Designing a helical minibinder against a cyclic nucleotide-binding domain, mutant by mutant

The target here is a cyclic nucleotide-binding domain-containing protein, possibly just one domain of it. Nothing in this post has been made or tested in a lab: the structures and the effects on binding are all computed.

Target sequence: MALDDDILILSSVKLFQGFTQEQLRLLAFGAETTVLQADHKLYREDDVADSAYIVVSGLITLYRELGGERVPIGTAGPGTMLSELALIADTNRLTSASAAVDSEVIRLSRKMFHRILEEYPEIAVLLHERILEEFQQMIARIEELAPRFTG

The starting design is a 92-residue minibinder built largely from helices. The model can't place it on the target with any confidence, so there is no trustworthy list of which residues touch what. Each mutant below is built on the best design so far and compared with it.

Starting binder: DLLKKLIKFLDKLLDADPDDEEKELIADFVVLAKPYYYVKAFMSGDGDPDFYEFLDILNELEKAVKKGDDDAFKKALKELKKLVKEIMKEDE

The two are predicted to dock like this:
């Protein structure tokens, strides 16, 4: 796909809101495009994650394997980012991911993303705000799902 | 403030003997805490010794949850609570 198409998809990713066109262009230059045939696995649960993925086309199924069975967790369509926190810090894949249909994804490595942070340190403020929002949502969810942690 | 909510959460976990579901919630916190503190340390200009101590504690907490080691889990929670309190004093 053309570089401009990749920049457009990257601009729709929530984590990258507020990034300039120059910063998005650097992300696109550093990205690797991968084509997946239906049923091919993108990654496995508990693998060390050193990269994130953005779905360009197709559909990715997210699932866990419990007792030898696939338990569907969700799906990811175009514009959805998978394992976005892996761009910032060490993490493990929370689910397995495979292509439900022929799909195309962009791979962004943590190593490349850290170079962008070094070049554009102002991005850290945007990332801090995004991660803080995730923390607040997590705490709210904990309060709703585990009432014994309240009051 | 997020840190105050985190301290309250840690206090309740130390008083309650958390089950497997509650330990999974803690693992989710660890997943979010690592990138949060990386970004915060980056903004403050590298070499913050509290950042590396914090990462070590988070790694020990994650390891304890995966192994089911309740003693290591409680030890890591106490260390995390102590560090978070010191960070809150410094942010004054």
């Amino acid at each position: 796909m053309a570089l401009d198409d990749d920049i457009l998809i990257l601009s729709s990713v929530k984590l990258f809101q507020g990034f300039t066109q120059e910063q998005l262009r650097l992300l696109a230059f550093g990205a690797e495009t991968t084509v997946l045939q239906a049923d091919h696995k993108l990654y496995r649960e508990d693998d060390v994650a050193d990269s994130a993925y953005i779905v360009v086309s197709g559909l990715i199924t997210l699932y866990r394997e419990l007792g030898g069975e696939r338990v569907p967790i969700g799906t990811a369509g175009p514009g959805t980012m998978l394992s976005e926190l892996a761009l910032i810090a060490d993490t493990n894949r929370l689910t397995s991911a495979s292509a439900a249909v022929d799909s195309e994804v962009i791979r962004l490595s943590r190593k490349m993303f850290h170079r962008i942070l070094e070049e554009y340190p102002e991005i850290a403020v945007l990332l801090h705000e995004r991660i803080l929002e995730e923390f607040q949502q997590m705490i709210a969810r904990i309060e709703e799902l585990a009432p014994r942690f309240t009051g | 403030d997020l840190l105050k909510k985190l301290i309250k959460f840690l206090d309740k976990l130390l008083d309650a003997d958390p089950d497997d579901e509650e330990k999974e919630l803690i693992a989710d916190f660890v997943v979010l805490a690592k990138p949060y503190y990386y970004v915060k340390a980056f903004m403050s200009g590298d070499g913050d010794p509290d950042f590396y101590e914090f990462l070590d504690i988070l790694n020990e907490l994650e390891k304890a949850v995966k192994k089911g080691d309740d003693d290591a889990f409680k030890k890591a929670l106490k260390e995390l609570k102590k560090l978070v309190k010191e960070i809150m004093k410094e942010d004054e």

The first mutant is Val39→Tyr, in helix 2 of the binder. It swaps a small greasy side chain for a large aromatic one with a hydroxyl. What Val39 touches is unknown, since the starting pose is unreliable. Our model estimates that Val39→Tyr diminishes binding, so the starting design stays the best so far. The mutant has no reliable pose either, and the contacts can't explain the drop.

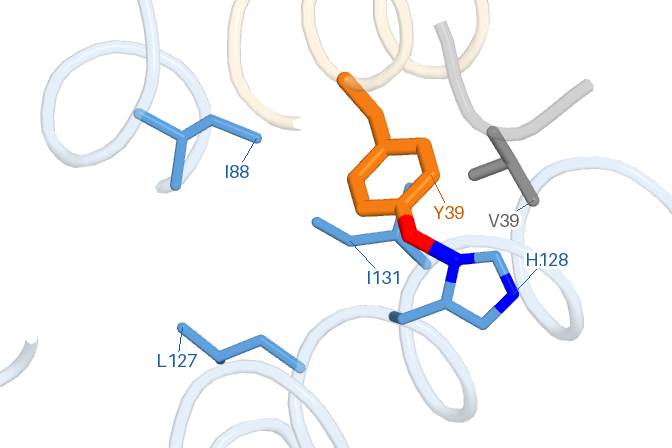
Close-up of Val39→Tyr with the old binder laid onto the new pose, showing the old side chain in gray, the new one in orange and target residues Ile88, Leu127, His128 and Ile131 in blue. The close-ups each come from a single predicted structure, whose polar contacts are dashed; the text follows the consensus of the predictions, so the two can differ.

Next is Phe42→Tyr, also in helix 2. This edit keeps the ring and adds a hydroxyl, and again the old residue's contacts are unknown. Versus the best design so far, the Phe42→Tyr variant is probably the weaker binder, and it is not kept. The model still can't settle on a pose. One possible reason is that the added polar group is unwelcome in a greasy spot, but no contacts are available to check that.

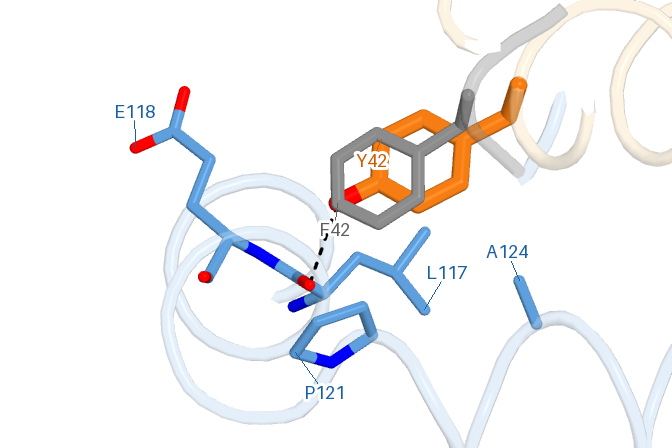
Close-up of Phe42→Tyr, with target residues Leu117, Glu118, Pro121 and Ala124.

Then comes Leu25→Ala, in the first half of helix 2, which trims a greasy side chain down to a methyl group. There is no dependable contact list for Leu25 at this stage. Flag on Leu25→Ala: possible affinity loss. The edit is dropped. The pose remains uncertain, so lost greasy surface is only a guess at the cause.

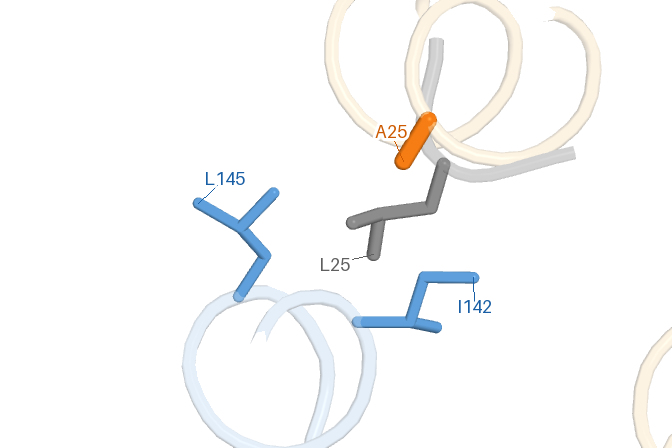
Close-up of Leu25→Ala with the old binder laid onto the new pose, with target residues Ile142 and Leu145.

The next mutant carries three edits: Phe9→Leu in helix 1, plus Leu32→Ile and Pro35→Ala in helix 2. The old contacts are unknown for all three. This variant is predicted to engage the target more strongly than the best design so far, and all three edits are carried forward. It also comes with a confident pose. Leu9 sits against the target's Ile139 and Ile142, Ile32 against Leu85, Glu134, Phe135 and Met138, and Ala35 against Leu85, Ile88 and Ile131. Alanine generally suits the middle of a helix better than proline, which may help, but the edits came together and none can claim the credit.

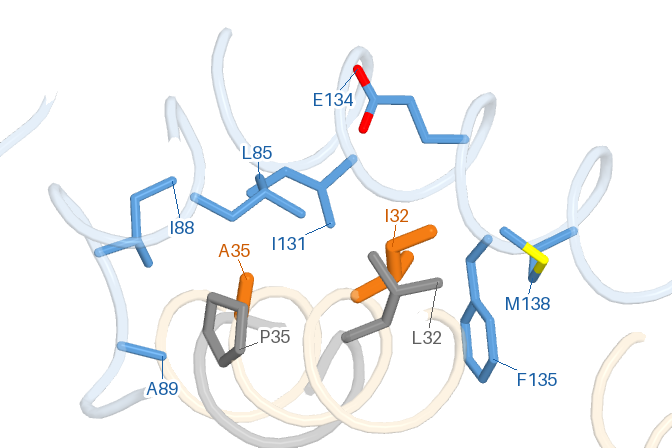
Close-up of Leu32→Ile and Pro35→Ala, with target residues Leu85, Ile88, Ala89, Ile131, Glu134, Phe135 and Met138.

With a pose to read, consider Glu24→Phe, near the start of helix 2. Glu24 lies against the target's Arg64 and forms a salt bridge with it, so this edit gives up a charge pair for an aromatic ring. Put simply, Glu24→Phe is predicted to make this binder stick to the target much more tightly, and it is carried forward. Phe24 still covers Arg64 and now reaches Leu94 and Thr95 too. Elsewhere, the binder's Asp28 gains contact with Leu94 and Met138, and Tyr36 gains a hydrogen bond to His128. The likely reason is that a large ring buries more surface here than the carboxylate did.

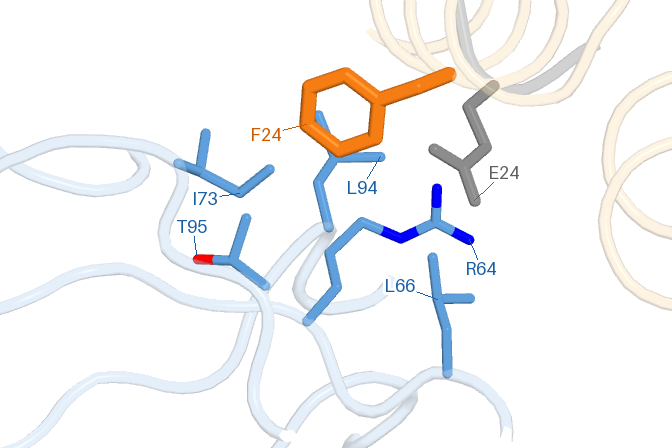
Close-up of Glu24→Phe, with target residues Arg64, Leu66, Ile73, Leu94 and Thr95.

Position 39 comes up again, this time as Val39→Leu. Val39 rests on the target's Ala124 and His128. For the Val39→Leu variant, binding to the target probably improves, and the edit is carried forward. Leu39 keeps both neighbors and adds Ile88 and Leu127, as expected if a slightly longer greasy side chain fills the space better. Around it, Phe42 gains Glu118, Met43 gains Val125, and the backbone of Asp17 gains a hydrogen bond to the backbone of Phe149, while Tyr36 loses Ile131.

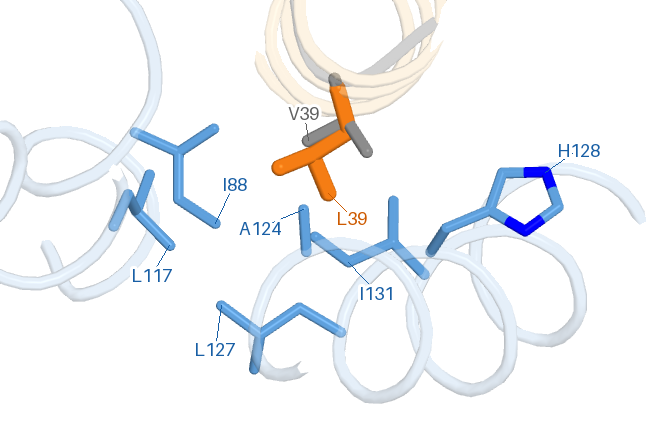
Close-up of Val39→Leu, with target residues Ile88, Leu117, Ala124, Leu127, His128 and Ile131.

Phe24→Gln revisits the spot facing the target's Arg64, Leu94 and Thr95, replacing the ring with a polar, uncharged chain. Our model estimates that Phe24→Gln diminishes binding, so Phe24 stays. Gln24 only grazes Arg64 and Leu94 and misses Thr95. The binder's Asp28 also loses Met138, and Lys40 loses His128. The probable reason is that a flexible amide can't replace the greasy surface of the ring.

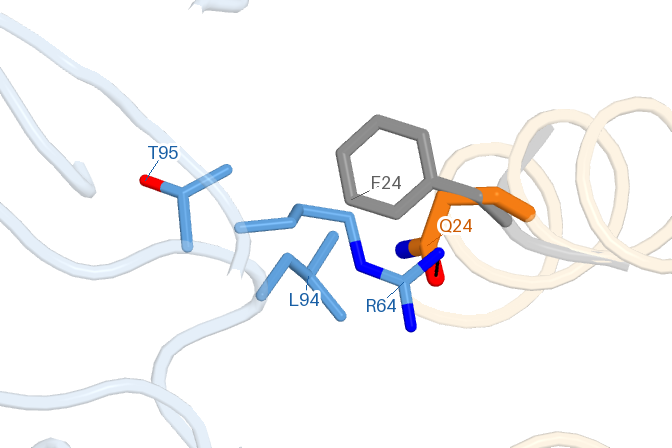
Close-up of Phe24→Gln, with target residues Arg64, Leu94 and Thr95.

Tyr36→Leu is next, in the middle of helix 2. Tyr36 packs against the target's His128, Leu132 and Phe135 and hydrogen-bonds to His128. Versus the best design so far, the Tyr36→Leu variant is probably a much weaker binder, and it is rejected. Leu36 keeps all three packing partners and even adds Ile131, but leucine can't make that hydrogen bond, which is the likeliest cost. Some packing from Leu2 and Ala33 shifts or disappears too, as does the Asp17 backbone bond to Phe149.

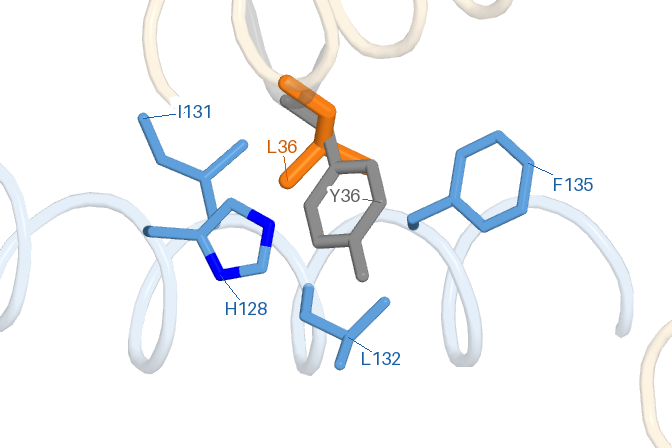
Close-up of Tyr36→Leu, with target residues His128, Ile131, Leu132 and Phe135.

Another triple follows: Lys8→Val in helix 1, Ala16→Leu in the loop after it, and Met43→Ile in helix 2. Lys8 makes only slight contact with the target's Glu143, Ala16 sits on Phe149, and Met43 covers Ala124, Val125 and His128. Flag on this trio: possible affinity loss. None of it is kept. Val8 and Ile43 touch the same residues as before. Leu16, however, leaves Phe149 for light contact with Leu145 and Ala146, and the binder's Leu13, Asp17 and Pro18 lose Phe149 as well. The bulkier Leu16 may be crowding that corner, though the edits can't be separated.

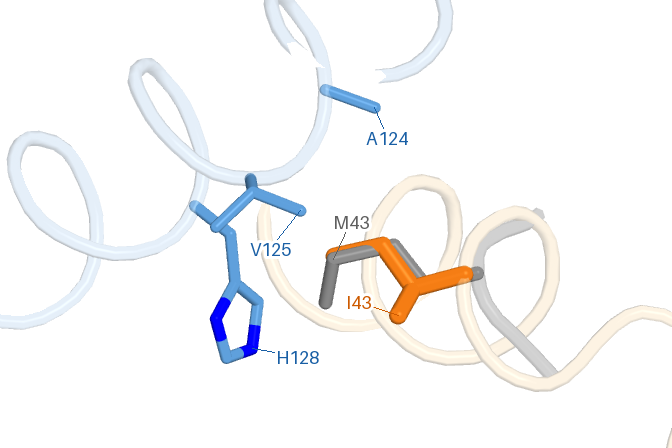
Close-up of Met43→Ile, with target residues Ala124, Val125 and His128.

Now Leu2→Met in helix 1, Ala16→Ser in the loop and Phe24→Met in helix 2, all together. Leu2 packs on the target's Leu132 and Phe135, Ala16 on Phe149, and Phe24 on Arg64, Leu94 and Thr95. The triple variant is predicted to engage the target far less strongly than the best design so far, which stays unchanged. Met2 trades Leu132 for Gln136, Ser16 holds on to Phe149, and Met24 loses Thr95. Asp28 and Lys40 lose the same partners as in the Phe24→Gln mutant, so the missing ring is a plausible contributor, but not a proven one.

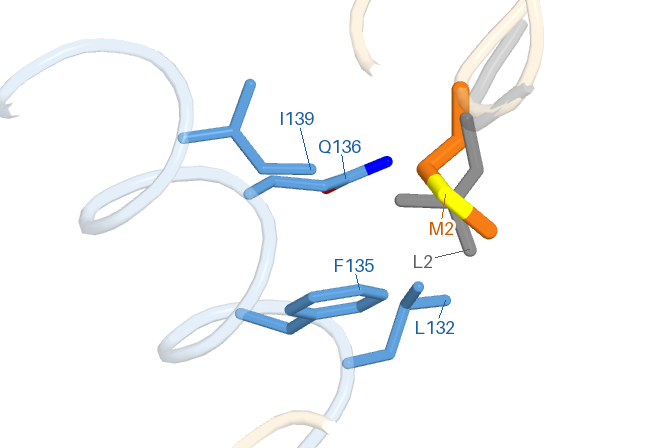
Close-up of Leu2→Met, with target residues Leu132, Phe135, Gln136 and Ile139.

Leu25→Lys puts a positive charge where Leu25 packs on the target's Met138, Arg141 and Ile142. Put simply, Leu25→Lys is predicted to make this binder stick to the target about as well as before, and it is not adopted. That is surprising, because Lys25 has no lasting contact with the target, and the binder's Leu13, Asp17 and Asp28 each lose one. Glu22 does gain a hydrogen bond to the backbone of Thr150, but the contacts don't really explain the even result.

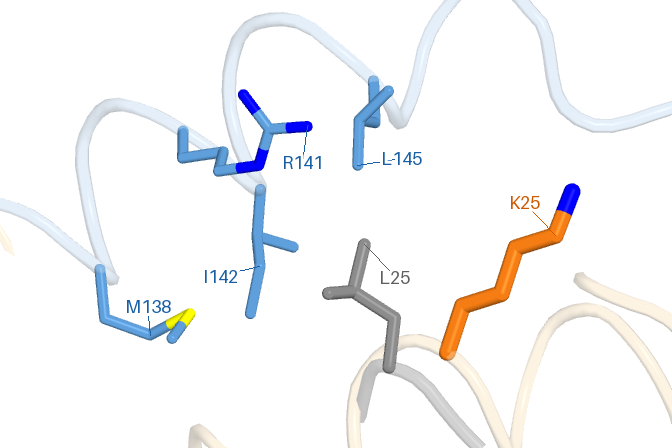
Close-up of Leu25→Lys, with target residues Met138, Arg141, Ile142 and Leu145.

The next mutant combines Leu25→Phe, Tyr36→Leu and Leu39→Val, all in helix 2. The old residues are the ones described above: Leu25 on Met138, Arg141 and Ile142, Tyr36 on His128, Leu132 and Phe135 with its hydrogen bond, and Leu39 on Ile88, Ala124, Leu127 and His128. For this variant, binding to the target probably deteriorates sharply, and nothing is carried forward. Phe25 keeps only Met138, Leu36 loses His128 altogether, and Val39 keeps all four partners. Tyr36→Leu alone also looks costly, so it may account for much of this, but the shares can't be assigned.

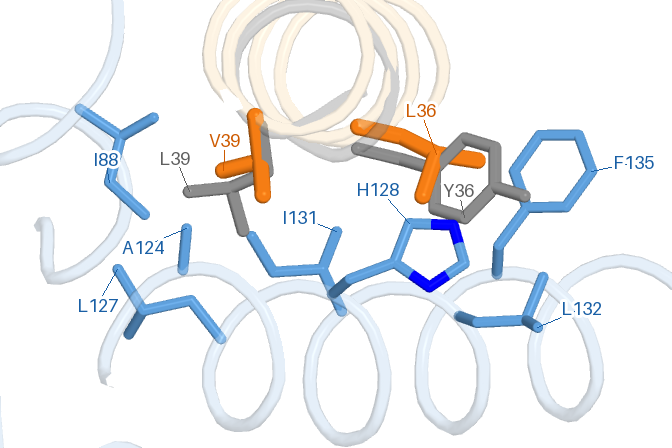
Close-up of Leu39→Val and Tyr36→Leu, with target residues Ile88, Ala124, Leu127, His128, Ile131, Leu132 and Phe135.

Then come Asp17→Asn in the loop, Tyr38→Phe in helix 2 and Lys66→Ser in helix 3. Asp17 rests on the target's Thr150 and Gly151, with backbone-to-backbone hydrogen bonds to Phe149 and Gly151. Tyr38 packs on Ile88 and His114 and hydrogen-bonds to His114, and Lys66 lies against Asp46. Our model estimates that this trio boosts binding, and all three edits are carried forward. Asn17 keeps every contact, Phe38 keeps its packing but not the hydrogen bond, and Ser66 hydrogen-bonds to Asp46. The binder's Glu62 also settles against Asn92. That new polar contact at Asp46 may help, but the gain belongs to the set.

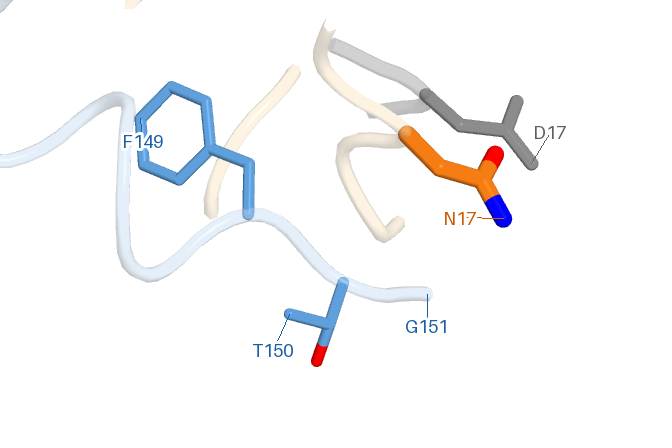
Close-up of Asp17→Asn, with target residues Phe149, Thr150 and Gly151.

Leu6→Phe enlarges a helix 1 residue that packs on the target's Phe135 and Ile139. Versus the best design so far, the Leu6→Phe variant is probably the weaker binder, so Leu6 stays. Phe6 keeps Phe135 but loses Ile139. Further off, Asp28 loses Met138, Lys34 loses Thr91, and Glu62 swaps its packing on Asn92 for a hydrogen bond to Thr91. The ring is probably too big for this spot.

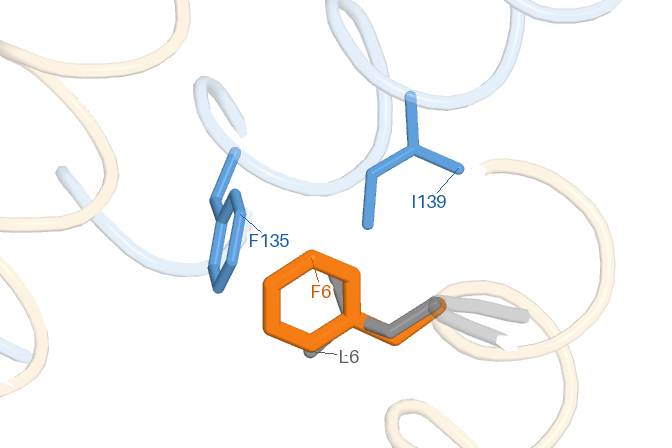
Close-up of Leu6→Phe, with target residues Phe135 and Ile139.

Phe29→Leu, Val31→Ile and Met43→Leu go in together, all in helix 2. Phe29 packs on the target's Phe135, Met138, Ile139 and Ile142, Val31 on Leu85, Thr91 and Leu94, and Met43 on Ala124, Val125 and His128. Flag on this trio: possible no-op for affinity. The best design so far is left as it is. Leu29 gives up Ile139, the binder's Leu13 gives up Ile142, and Ile31 and Leu43 keep all their partners. Trading one greasy side chain for another probably preserves most of the buried surface.

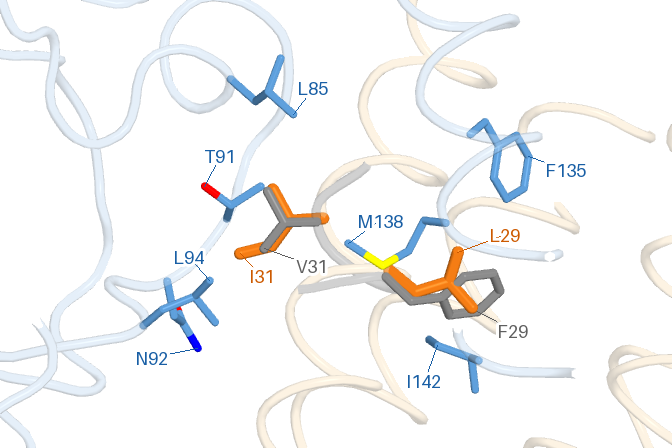
Close-up of Phe29→Leu and Val31→Ile, with target residues Leu85, Thr91, Asn92, Leu94, Phe135, Met138 and Ile142.

The overall best is therefore the mutant with Asn17, Phe38 and Ser66, which also carries Leu9, Phe24, Ile32, Ala35 and Leu39. It is predicted to bind far better than the starting design, with a confident pose.

Final binder: DLLKKLIKLLDKLLDANPDDEEKFLIADFVVIAKAYYFLKAFMSGDGDPDFYEFLDILNELEKAVSKGDDDAFKKALKELKKLVKEIMKEDE

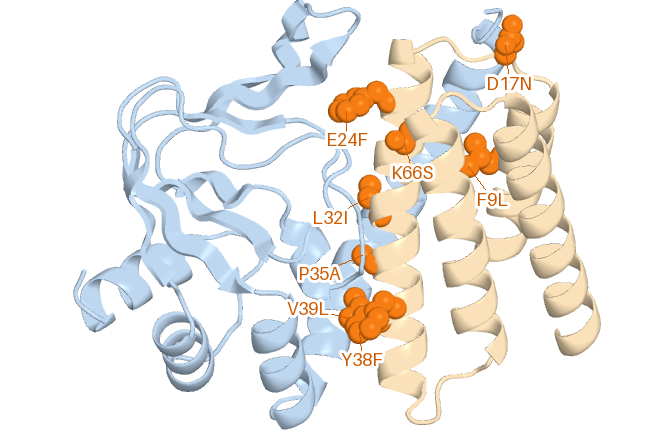
The whole final complex, with the target in pale blue, the binder in pale orange and the side chains that differ from the start as orange spheres.

So what does this target want from a binder? The predictions favor a mostly greasy helix 2 lying across the target's helical surface, roughly from Leu85 and Ile88 to Leu117 through Ile142, with helix 1 adding leucines beside Phe135, Ile139 and Ile142. Position 24 favors phenylalanine over Arg64, Leu94 and Thr95: glutamate and glutamine both look worse, and methionine appears only in a losing combination. Position 36 favors tyrosine beside His128, since leucine falls far behind both alone and in company. The final model lists only packing there, though, so the hydrogen bond's role is uncertain.

Position 39 favors leucine over valine, and tyrosine also does poorly, though only in the starting design with its unreliable pose. Position 6 favors leucine over phenylalanine. Alanine at 16 looks sensible next to Phe149, but leucine and serine were tried there only alongside other edits. Positions 29, 31 and 43 seem to accept a change of greasy side chain, at least as a set, although isoleucine at 43 sits in a losing trio. Position 25 tolerates lysine in the model, which makes it a candidate for adding solubility.

Around the rim, the final model uses polar contacts: Lys12 with Glu143, Lys34 with the backbone of Asp90, Glu62 with the backbone of Asn92, and Ser66 with Asp46. The things to avoid, on these predictions, are losing the ring at 24, losing the tyrosine at 36 and forcing extra bulk in at 6.